The starting design is a 112-residue nanobody directed at a DUF4936 domain-containing protein from Burkholderiales.

Target sequence: MSDDFAALTATLPRSLFVYYRVPLAHQAAAREAINEIQQRLHEEHPGLTTRLMQRADTLEGSPEATWMEVYEHPNGVNAACEARLRDLADALPQGLIGARHVETFCPMASGL

Starting nanobody: EVQLVESGGGLVQAGGSLRLSCVASGIILGNRLQAWYRQPPGNERDWVATIIAKYTLYADSVKGRFTVSRDNAKNTLYLQMNSLEPEDTATYYCWDNWHRIWGQGTLVTVSS

Predicted complex (target, then binder):
């Protein structure tokens, strides 16, 4: 009764995917702010990989962009790093970016 | 020792101007994210303005009247406040996002 799929996936390296809306007028300032956060995390967590991406199929004329931050580490993004990211992002000026949605993923457990 | 010290607050009549200063010591402001917040009497602390790199952002209530700037040679953040209104009465705080520190605040009172 101790062996289940949830336990197996808990041992796999976890990655964070964080997405939100950004008003077009804020994009340049938001980019600098997120770069600052990601640089801080790089310094605090050796081996961390970060990316900043935007939704490729945004409708023409939309007043907002949708951005995705991606955080990966060979040993998985640990709880300390996730908590630190949350803490740094919570300190951003209100209204700079929209509400952050955090999703956690791991590699599929099945072999090739 | 790391601190931010605001100054330049005081009593001013509606329509007047004030310039607030925030001098940093023990840290370098650089091109990183700094912001001004204000706390009206009996209310929560509200975002006013942000500067990061060469970009500035303003709350709608102050847009066109307030200007945030930074002088790196003096390691000082400024808030130029023009066309002041009684609703601008608050304690004004500077914020350094990288180090997560607040200044002590400087009181601005706008009389009608």
């Amino acid at each position: 009764m101790s062996d289940d799929f949830a336990a197996l996936t808990a041992t796999l390296p976890r990655s964070l995917f964080v997405y939100y809306r950004v008003p077009l007028a804020h994009q340049a300032a938001a980019r600098e702010a997120i770069n600052e956060i990601q640089q801080r995390l790089h310094e605090e967590h050796p081996g961390l990989t970060t990316r900043l991406m935007q939704r490729a199929d945004t409708l023409e004329g939309s007043p907002e962009a949708t951005w995705m931050e991606v955080y990966e580490h060979p040993n998985g993004v640990n709880a300390a790093c996730e908590a630190r990211l949350r803490d740094l992002a919570d300190a951003l000026p209100q209204g700079l970016i929209g509400a952050r949605h955090v999703e956690t993923f791991c590699p599929m457990a099945s072999g090739l | 020792e790391v601190q931010l010290v605001e100054s330049g607050g005081g009593l001013v009549q509606a329509g007047g101007s004030l310039r607030l200063s925030c001098v940093a010591s023990g840290i370098i402001l650089g091109n990183r994210l700094q912001a001004w917040y204000r706390q009206p009497p009996g209310n929560e602390r509200d975002w006013v303005a942000t500067i990061i790199a060469k970009y500035t952002l303003y709350a709608d209530s102050v847009k066109g009247r307030f200007t945030v700037s930074r002088d790196n040679a003096k390691n000082t953040l400024y808030l130029q406040m023009n066309s002041l209104e009684p609703e601008d009465t608050a304690t004004y705080y500077c914020w350094d996002n990288w180090h997560r520190i607040w200044g002590q605040g400087t009181l601005v009172t706008v009389s009608s």

All structures and outcomes described here come from computation, and none has been measured. Residues are numbered sequentially along each chain, without an antibody numbering scheme.

The nanobody sits across two helical stretches of the target, His26 to Glu43 and Arg84 to Ala91, and the loop that follows the second. Its CDR2 covers the target's His26, Ala28, Ala29, Glu32, Ala33 and Leu96, while its Thr50 and framework Trp47 meet Pro93. CDR1 lies against the target's Ala33 and Glu36. In CDR3, Trp98 spans the target's Glu36, Gln39 and Arg40, Trp95 touches Ala91, and Arg100 forms a salt bridge with Asp87 near the like-charged Arg84.

Each variant makes one nanobody substitution in the parent sequence, meaning the best design so far, and is compared with that parent.

## Variant 1: Y55F

Y55F is predicted to bind more weakly. The nanobody's Tyr55, in CDR2, rests against the target's Ala28, Ala29 and Glu32, but with phenylalanine the complex cannot be placed reliably. Only the hydroxyl is removed, which suggests that it matters, although the parent shows no hydrogen bond from it to the target.

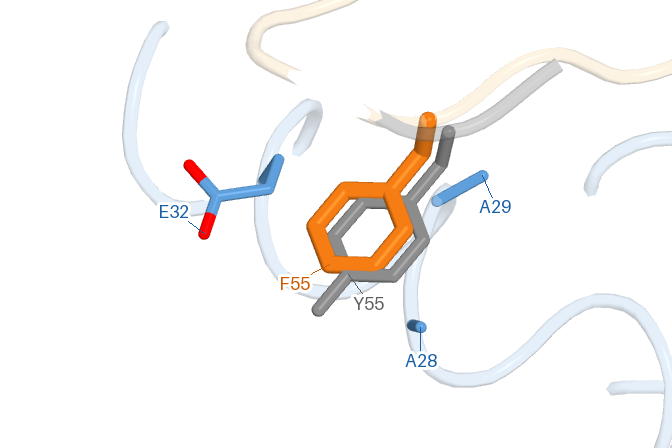
Y55F beside the target's Ala28, Ala29 and Glu32, with the old side chain in gray, the new one in orange and target residues in blue. These views use one predicted model apiece and draw its polar contacts as dashes; the text goes by what most predictions agree on, which may be fewer bonds.

## Variant 2: R32E

With R32E, predicted binding is weaker. Arg32 in CDR1 lies against the target's Glu36, and the variant has no dependable binding arrangement. Reversing the charge puts one carboxylate near another, a plausible source of repulsion.

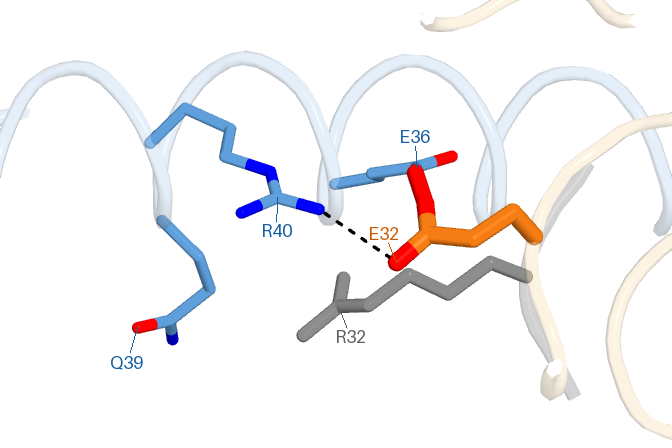
R32E with the target's Glu36, Gln39 and Arg40.

## Variant 3: R32T

R32T is predicted to diminish binding, and the nanobody's placement becomes uncertain. Threonine is neutral, so repulsion cannot be the whole story at this position. The length or positive charge of arginine probably helps it engage the target's Glu36.

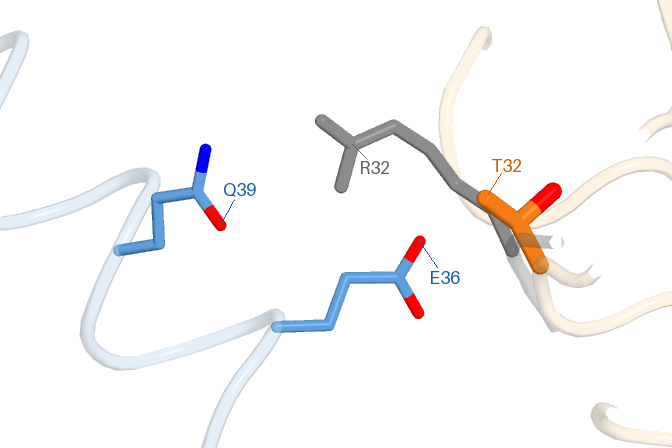
R32T near the target's Glu36 and Gln39.

## Variant 4: W98A

Predicted binding is weaker for W98A. The CDR3 tryptophan lies along the target's Glu36, Gln39 and Arg40, and its backbone hydrogen-bonds to Arg40. No reliable complex emerges with alanine, whose methyl group presumably cannot replace the broad indole surface against these long side chains.

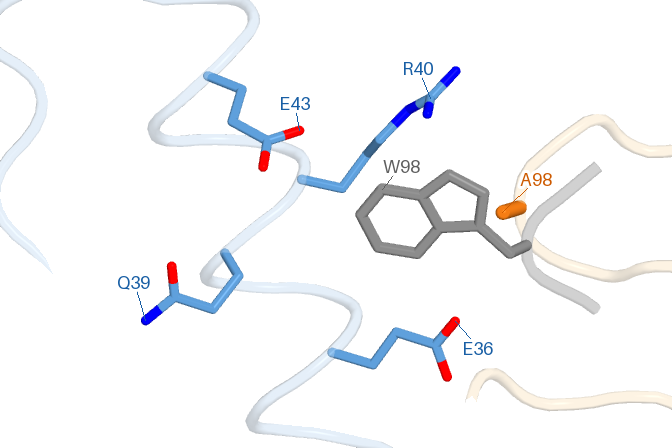
W98A alongside the target's Glu36, Gln39, Arg40 and Glu43.

## Variant 5: I52T

The I52T variant is predicted to bind more weakly. Ile52 in CDR2 contacts the target's Ala29, Glu32 and Ala33, where the two alanines offer a small nonpolar patch. Threonine keeps the branching but is shorter and more polar, which may explain why the binding geometry is left in doubt.

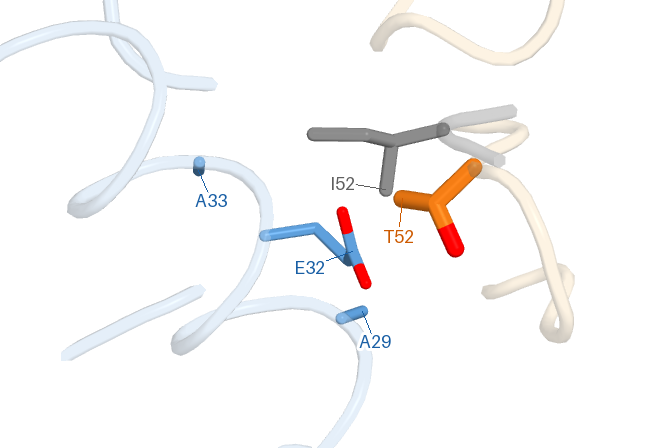
I52T facing the target's Ala29, Glu32 and Ala33.

## Variant 6: N97H

N97H is predicted to boost binding. Asn97 in CDR3 only grazes the target's Glu36, Arg40 and Ala91. Histidine hydrogen-bonds to Glu36 and to the backbone of Leu88, and fits against Ile37, Leu88, Ala91 and Leu92. Its ring appears to suit this space between the helices, offering a flat face to nonpolar neighbors and nitrogens to polar partners. This variant becomes the parent sequence.

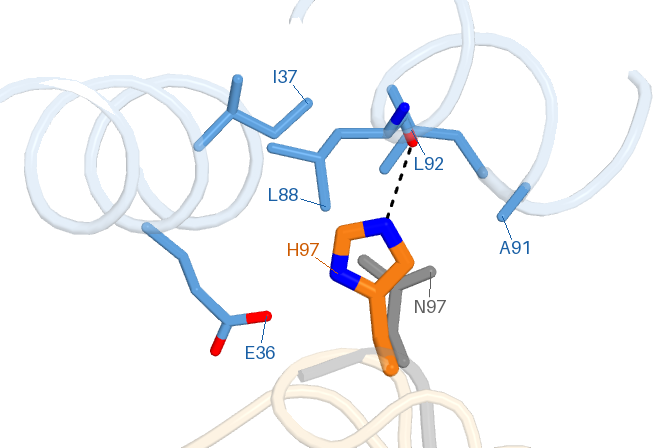
N97H among the target's Glu36, Ile37, Leu88, Ala91 and Leu92.

## Variant 7: L57Y

For L57Y, predicted binding is much weaker. Leu57 in CDR2 nestles against the target's His26, Ala29 and Leu96, whereas the tyrosine variant has no trustworthy docked structure. One possibility is that this largely nonpolar spot leaves no room or partner for a hydroxyl at the tip of a ring.

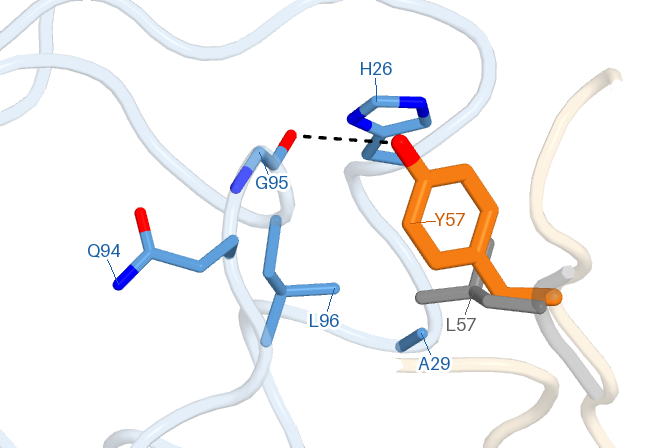
L57Y near the target's His26, Ala29, Gln94, Gly95 and Leu96.

## Variant 8: R32F

R32F is predicted to diminish binding sharply. Replacing the nanobody's Arg32, which touches the target's Glu36, again leaves the complex poorly defined. Phenylalanine supplies bulk without charge or hydrogen bond donors, so size alone seems insufficient beside this acidic residue.

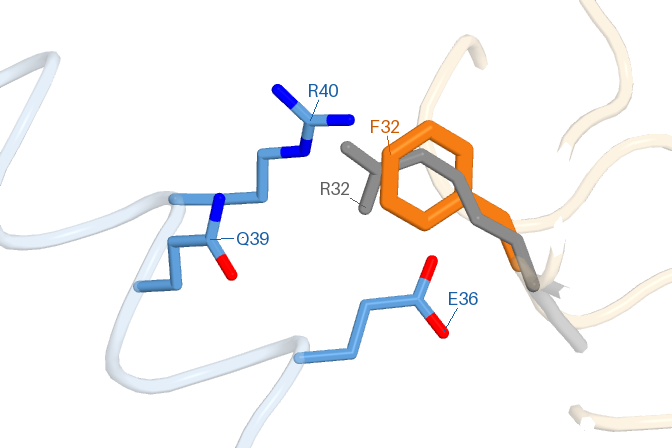
R32F beside the target's Glu36, Gln39 and Arg40.

## Variant 9: I52N

I52N is predicted to bind far more weakly, with no secure placement on the target. Asparagine brings a polar amide to the position where Ile52 covers the target's Ala29, Glu32 and Ala33. Taken with the threonine result, this suggests that the patch favors a hydrophobic side chain.

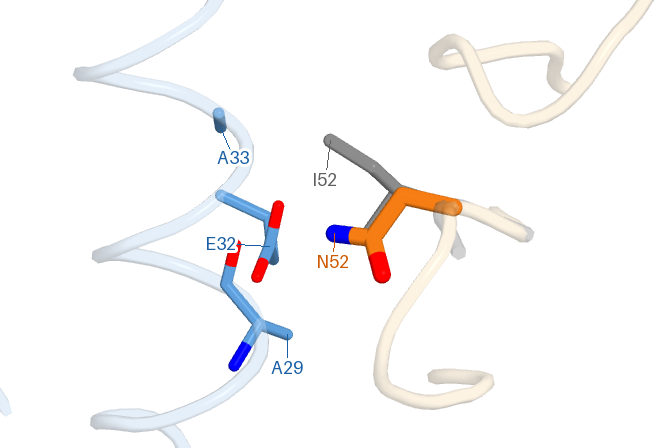
I52N, laid onto the earlier design's pose, with the target's Ala29, Glu32 and Ala33.

## Variant 10: H97G

Predicted binding is far weaker with H97G, and the docking becomes unreliable. Glycine removes the ring that hydrogen-bonds to the target's Glu36 and Leu88 backbone and touches Ile37, Leu88, Ala91 and Leu92. It may also loosen CDR3. The result supports the idea that His97 anchors the loop between the helices.

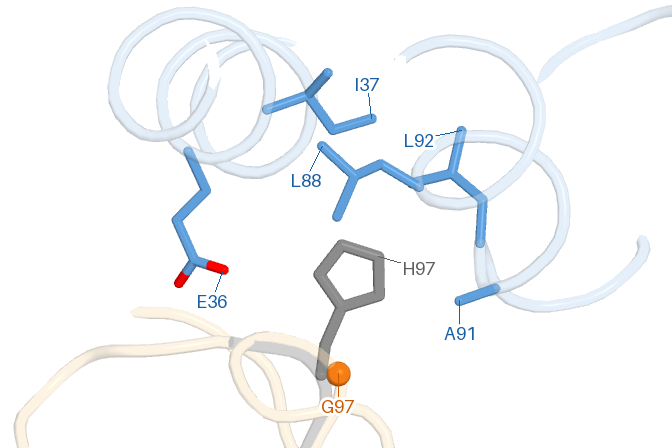
H97G amid the target's Glu36, Ile37, Leu88, Ala91 and Leu92.

## Variant 11: L33F

The L33F substitution is predicted to diminish binding. In the current parent, Leu33 of CDR1 touches the target's Pro93 and makes a backbone hydrogen bond to Glu36. Phenylalanine yields no convincing bound structure. Both side chains are hydrophobic, and the contacts do not explain the loss.

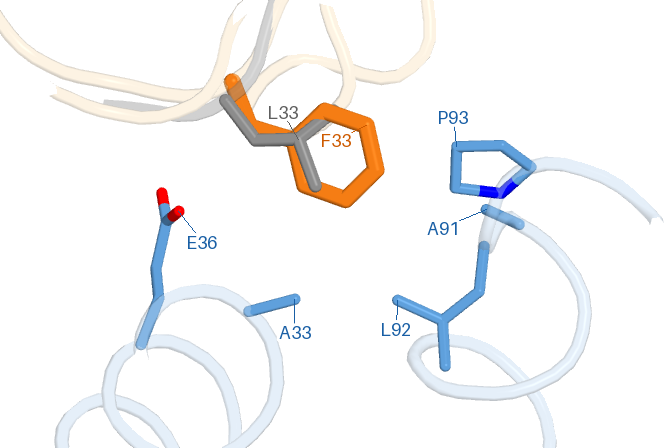
L33F with the target's Ala33, Glu36, Ala91, Leu92 and Pro93.

## Variant 12: L57F

L57F is predicted to bind more tightly. Phenylalanine keeps the leucine's contacts with the target's His26, Ala29 and Leu96 and also reaches Pro93, a good nonpolar partner for an aromatic ring. The contrast with tyrosine, tested in the same parent, points to the hydroxyl as the likely problem in that variant.

The surrounding interface adjusts too. The nanobody's Trp47 gains contact with Gln94, Ile52 trades Ala29 for Pro93, His97 trades Ala91 for close contact with Glu36, and Tyr55 leaves Glu32. The parent sequence now carries N97H/L57F.

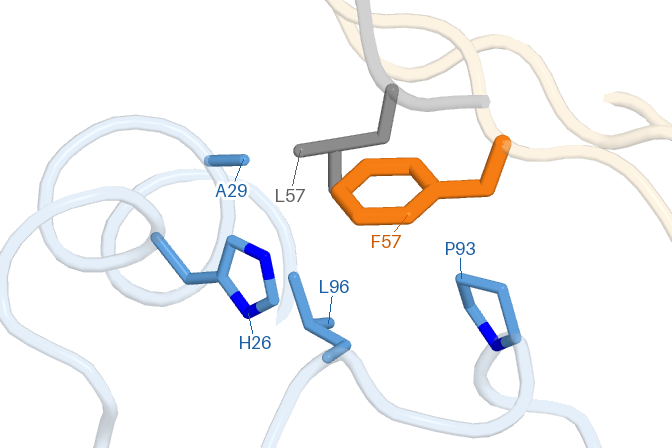
L57F against the target's His26, Ala29, Pro93 and Leu96.

## Variant 13: L33W

With L33W, predicted binding is stronger. By this stage the nanobody's Leu33 contributes only its backbone hydrogen bond to the target's Glu36. Tryptophan gives that up but contacts Ala33, Glu36, Ile37, Ala91 and Leu92, bridging both helices. Meanwhile, the nanobody's Arg32 turns its contact with Glu36 into a salt bridge, and His97 moves off Ile37.

The indole may span a gap that leucine and phenylalanine fit less well, although phenylalanine was tested before L57F was present. The parent sequence becomes N97H/L57F/L33W.

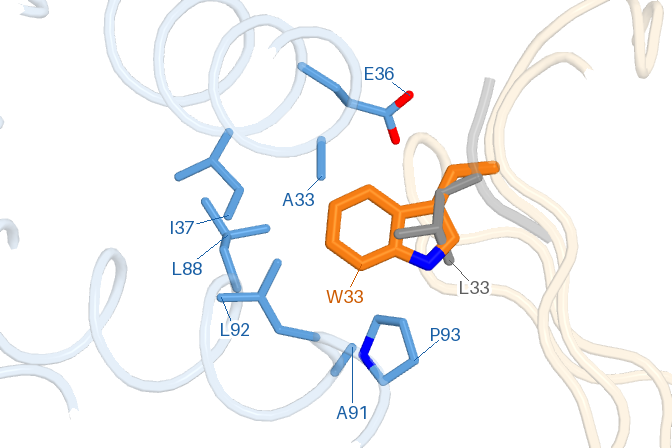
L33W among the target's Ala33, Glu36, Ile37, Leu88, Ala91, Leu92 and Pro93.

## Variant 14: R32A

R32A is predicted to bind much more weakly. Alanine cannot make the salt bridge that Arg32 now forms with the target's Glu36, and no well-defined complex results. Acidic, polar, aromatic and small replacements have all fallen short, consistent with a preference for a long, positive side chain.

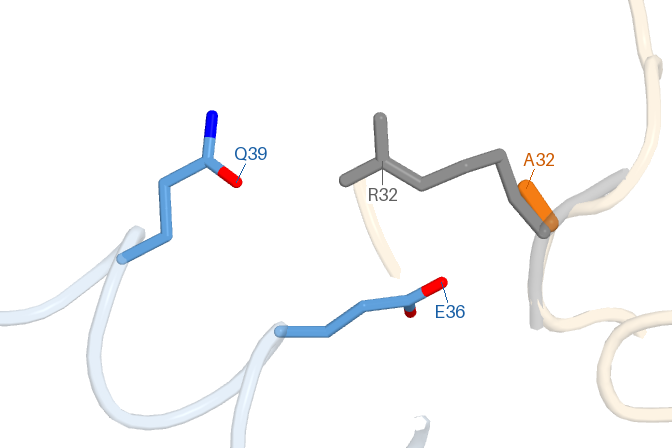
R32A near the target's Glu36 and Gln39.

## Variant 15: T50G

T50G is predicted to diminish binding greatly. Thr50 in CDR2 touches only the target's Pro93, yet with glycine the nanobody's position is unresolved. That contact alone hardly explains so large an effect. Threonine favors beta strands, so it may also steady the base of CDR2.

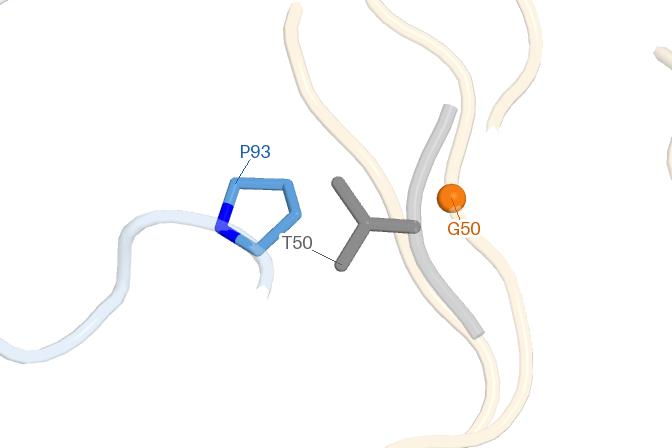
T50G next to the target's Pro93.

## Variant 16: W98Y

Predicted binding is weaker with W98Y. In this parent, Trp98 lies against the target's Glu36, Gln39, Arg40 and Glu43, with backbone hydrogen bonds to Glu36 and Arg40. Tyrosine retains those bonds and the packing with Glu36 and Arg40, but loses Gln39 and meets Glu43 through a hydrogen bond instead. The new bond apparently does not compensate for the smaller ring.

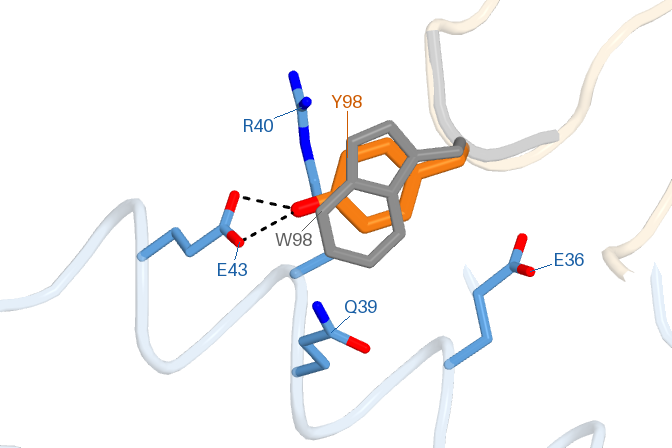
W98Y along the target's Glu36, Gln39, Arg40 and Glu43.

## Variant 17: Y55L

The Y55L variant is predicted to bind far more weakly. Tyr55 covers the target's Ala28 and Ala29, whereas leucine touches His26 and Ala29, and the whole nanobody shifts. Its Ile52 and Ala53 gain contact with Ala29, but Arg32 loses the Glu36 salt bridge, Trp33 leaves Ile37, and Trp47 leaves Pro93. Its Arg100 also approaches the like-charged Arg40. These distant changes suggest that tyrosine helps set the nanobody's orientation.

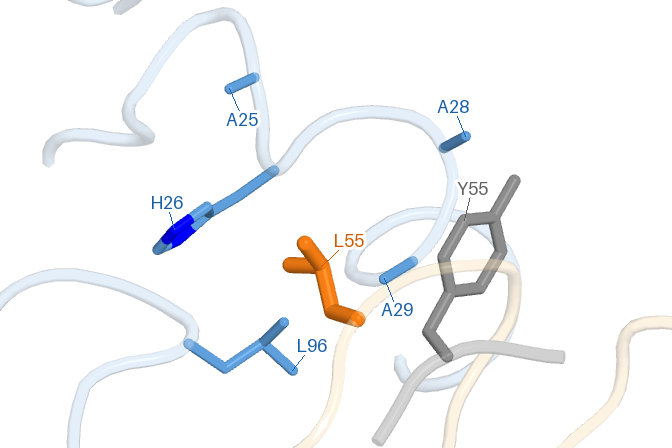
Y55L with the target's Ala25, His26, Ala28, Ala29 and Leu96.

## Variant 18: Y55D

Y55D is predicted to diminish binding. Aspartate keeps the contact with the target's Ala29 and hydrogen-bonds to His26, but gives up Ala28. The nanobody's Ile52 and Ala53 pick up Ala29, and Phe57 trades Ala29 for Gly95, while Trp95 loses Ala91 and His97 loses its packing against Glu36. Since phenylalanine and leucine also fall short, this position probably benefits from both the ring and the hydroxyl of tyrosine.

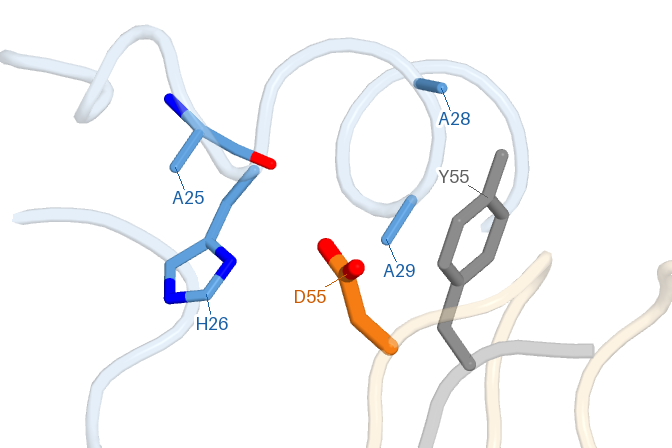
Y55D beside the target's Ala25, His26, Ala28 and Ala29.

## The resulting design

The best design is N97H/L57F/L33W. It is predicted to bind far more tightly than the starting nanobody, and its interface is modelled with confidence.

Final sequence: EVQLVESGGGLVQAGGSLRLSCVASGIILGNRWQAWYRQPPGNERDWVATIIAKYTFYADSVKGRFTVSRDNAKNTLYLQMNSLEPEDTATYYCWDHWHRIWGQGTLVTVSS

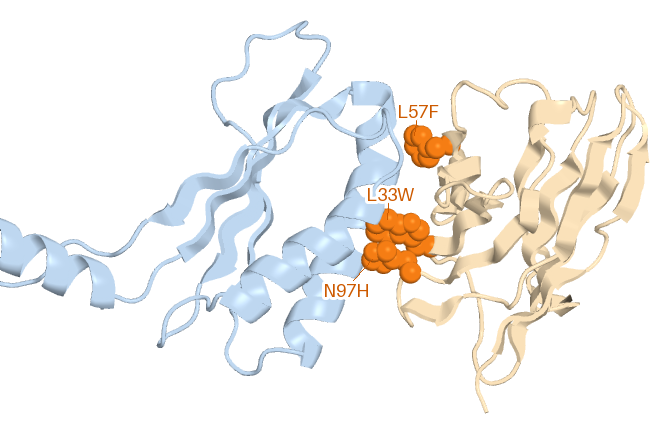
The whole final complex, with the target in pale blue, the nanobody in pale orange and the side chains that differ from the start as orange spheres.

## What this target wants

The predictions favor rings that fill the nonpolar surface between the target's helices and beside its loop. The nanobody's Trp33 bridges from Ala33 and Ile37 to Ala91 and Leu92, His97 links Glu36 to Leu88 through hydrogen bonds, and Phe57 sits among His26, Ala29, Pro93 and Leu96. The exact ring matters, since phenylalanine at 33 and tyrosine at 57 are both predicted to bind more weakly than leucine.

The target's Glu36 is the polar hub, engaged by the nanobody's Arg32, Trp33, His97 and Trp98. The predictions favor arginine at 32 for its salt bridge and tryptophan at 98 for broad coverage along the helix. In CDR2 they favor hydrophobic isoleucine at 52, threonine at 50 against the target's Pro93, and tyrosine at 55 over Ala28 and Ala29. The nanobody's Trp47, Ala53, Trp95 and Arg100 also make contacts, but their preferences are untested.

The changes to avoid, by these predictions, are losing the positive charge at 32, placing a polar side chain at 52, adding a ring hydroxyl at 57, using glycine at 50 or 97, and shrinking the aromatics at 55 or 98, even in exchange for a new hydrogen bond.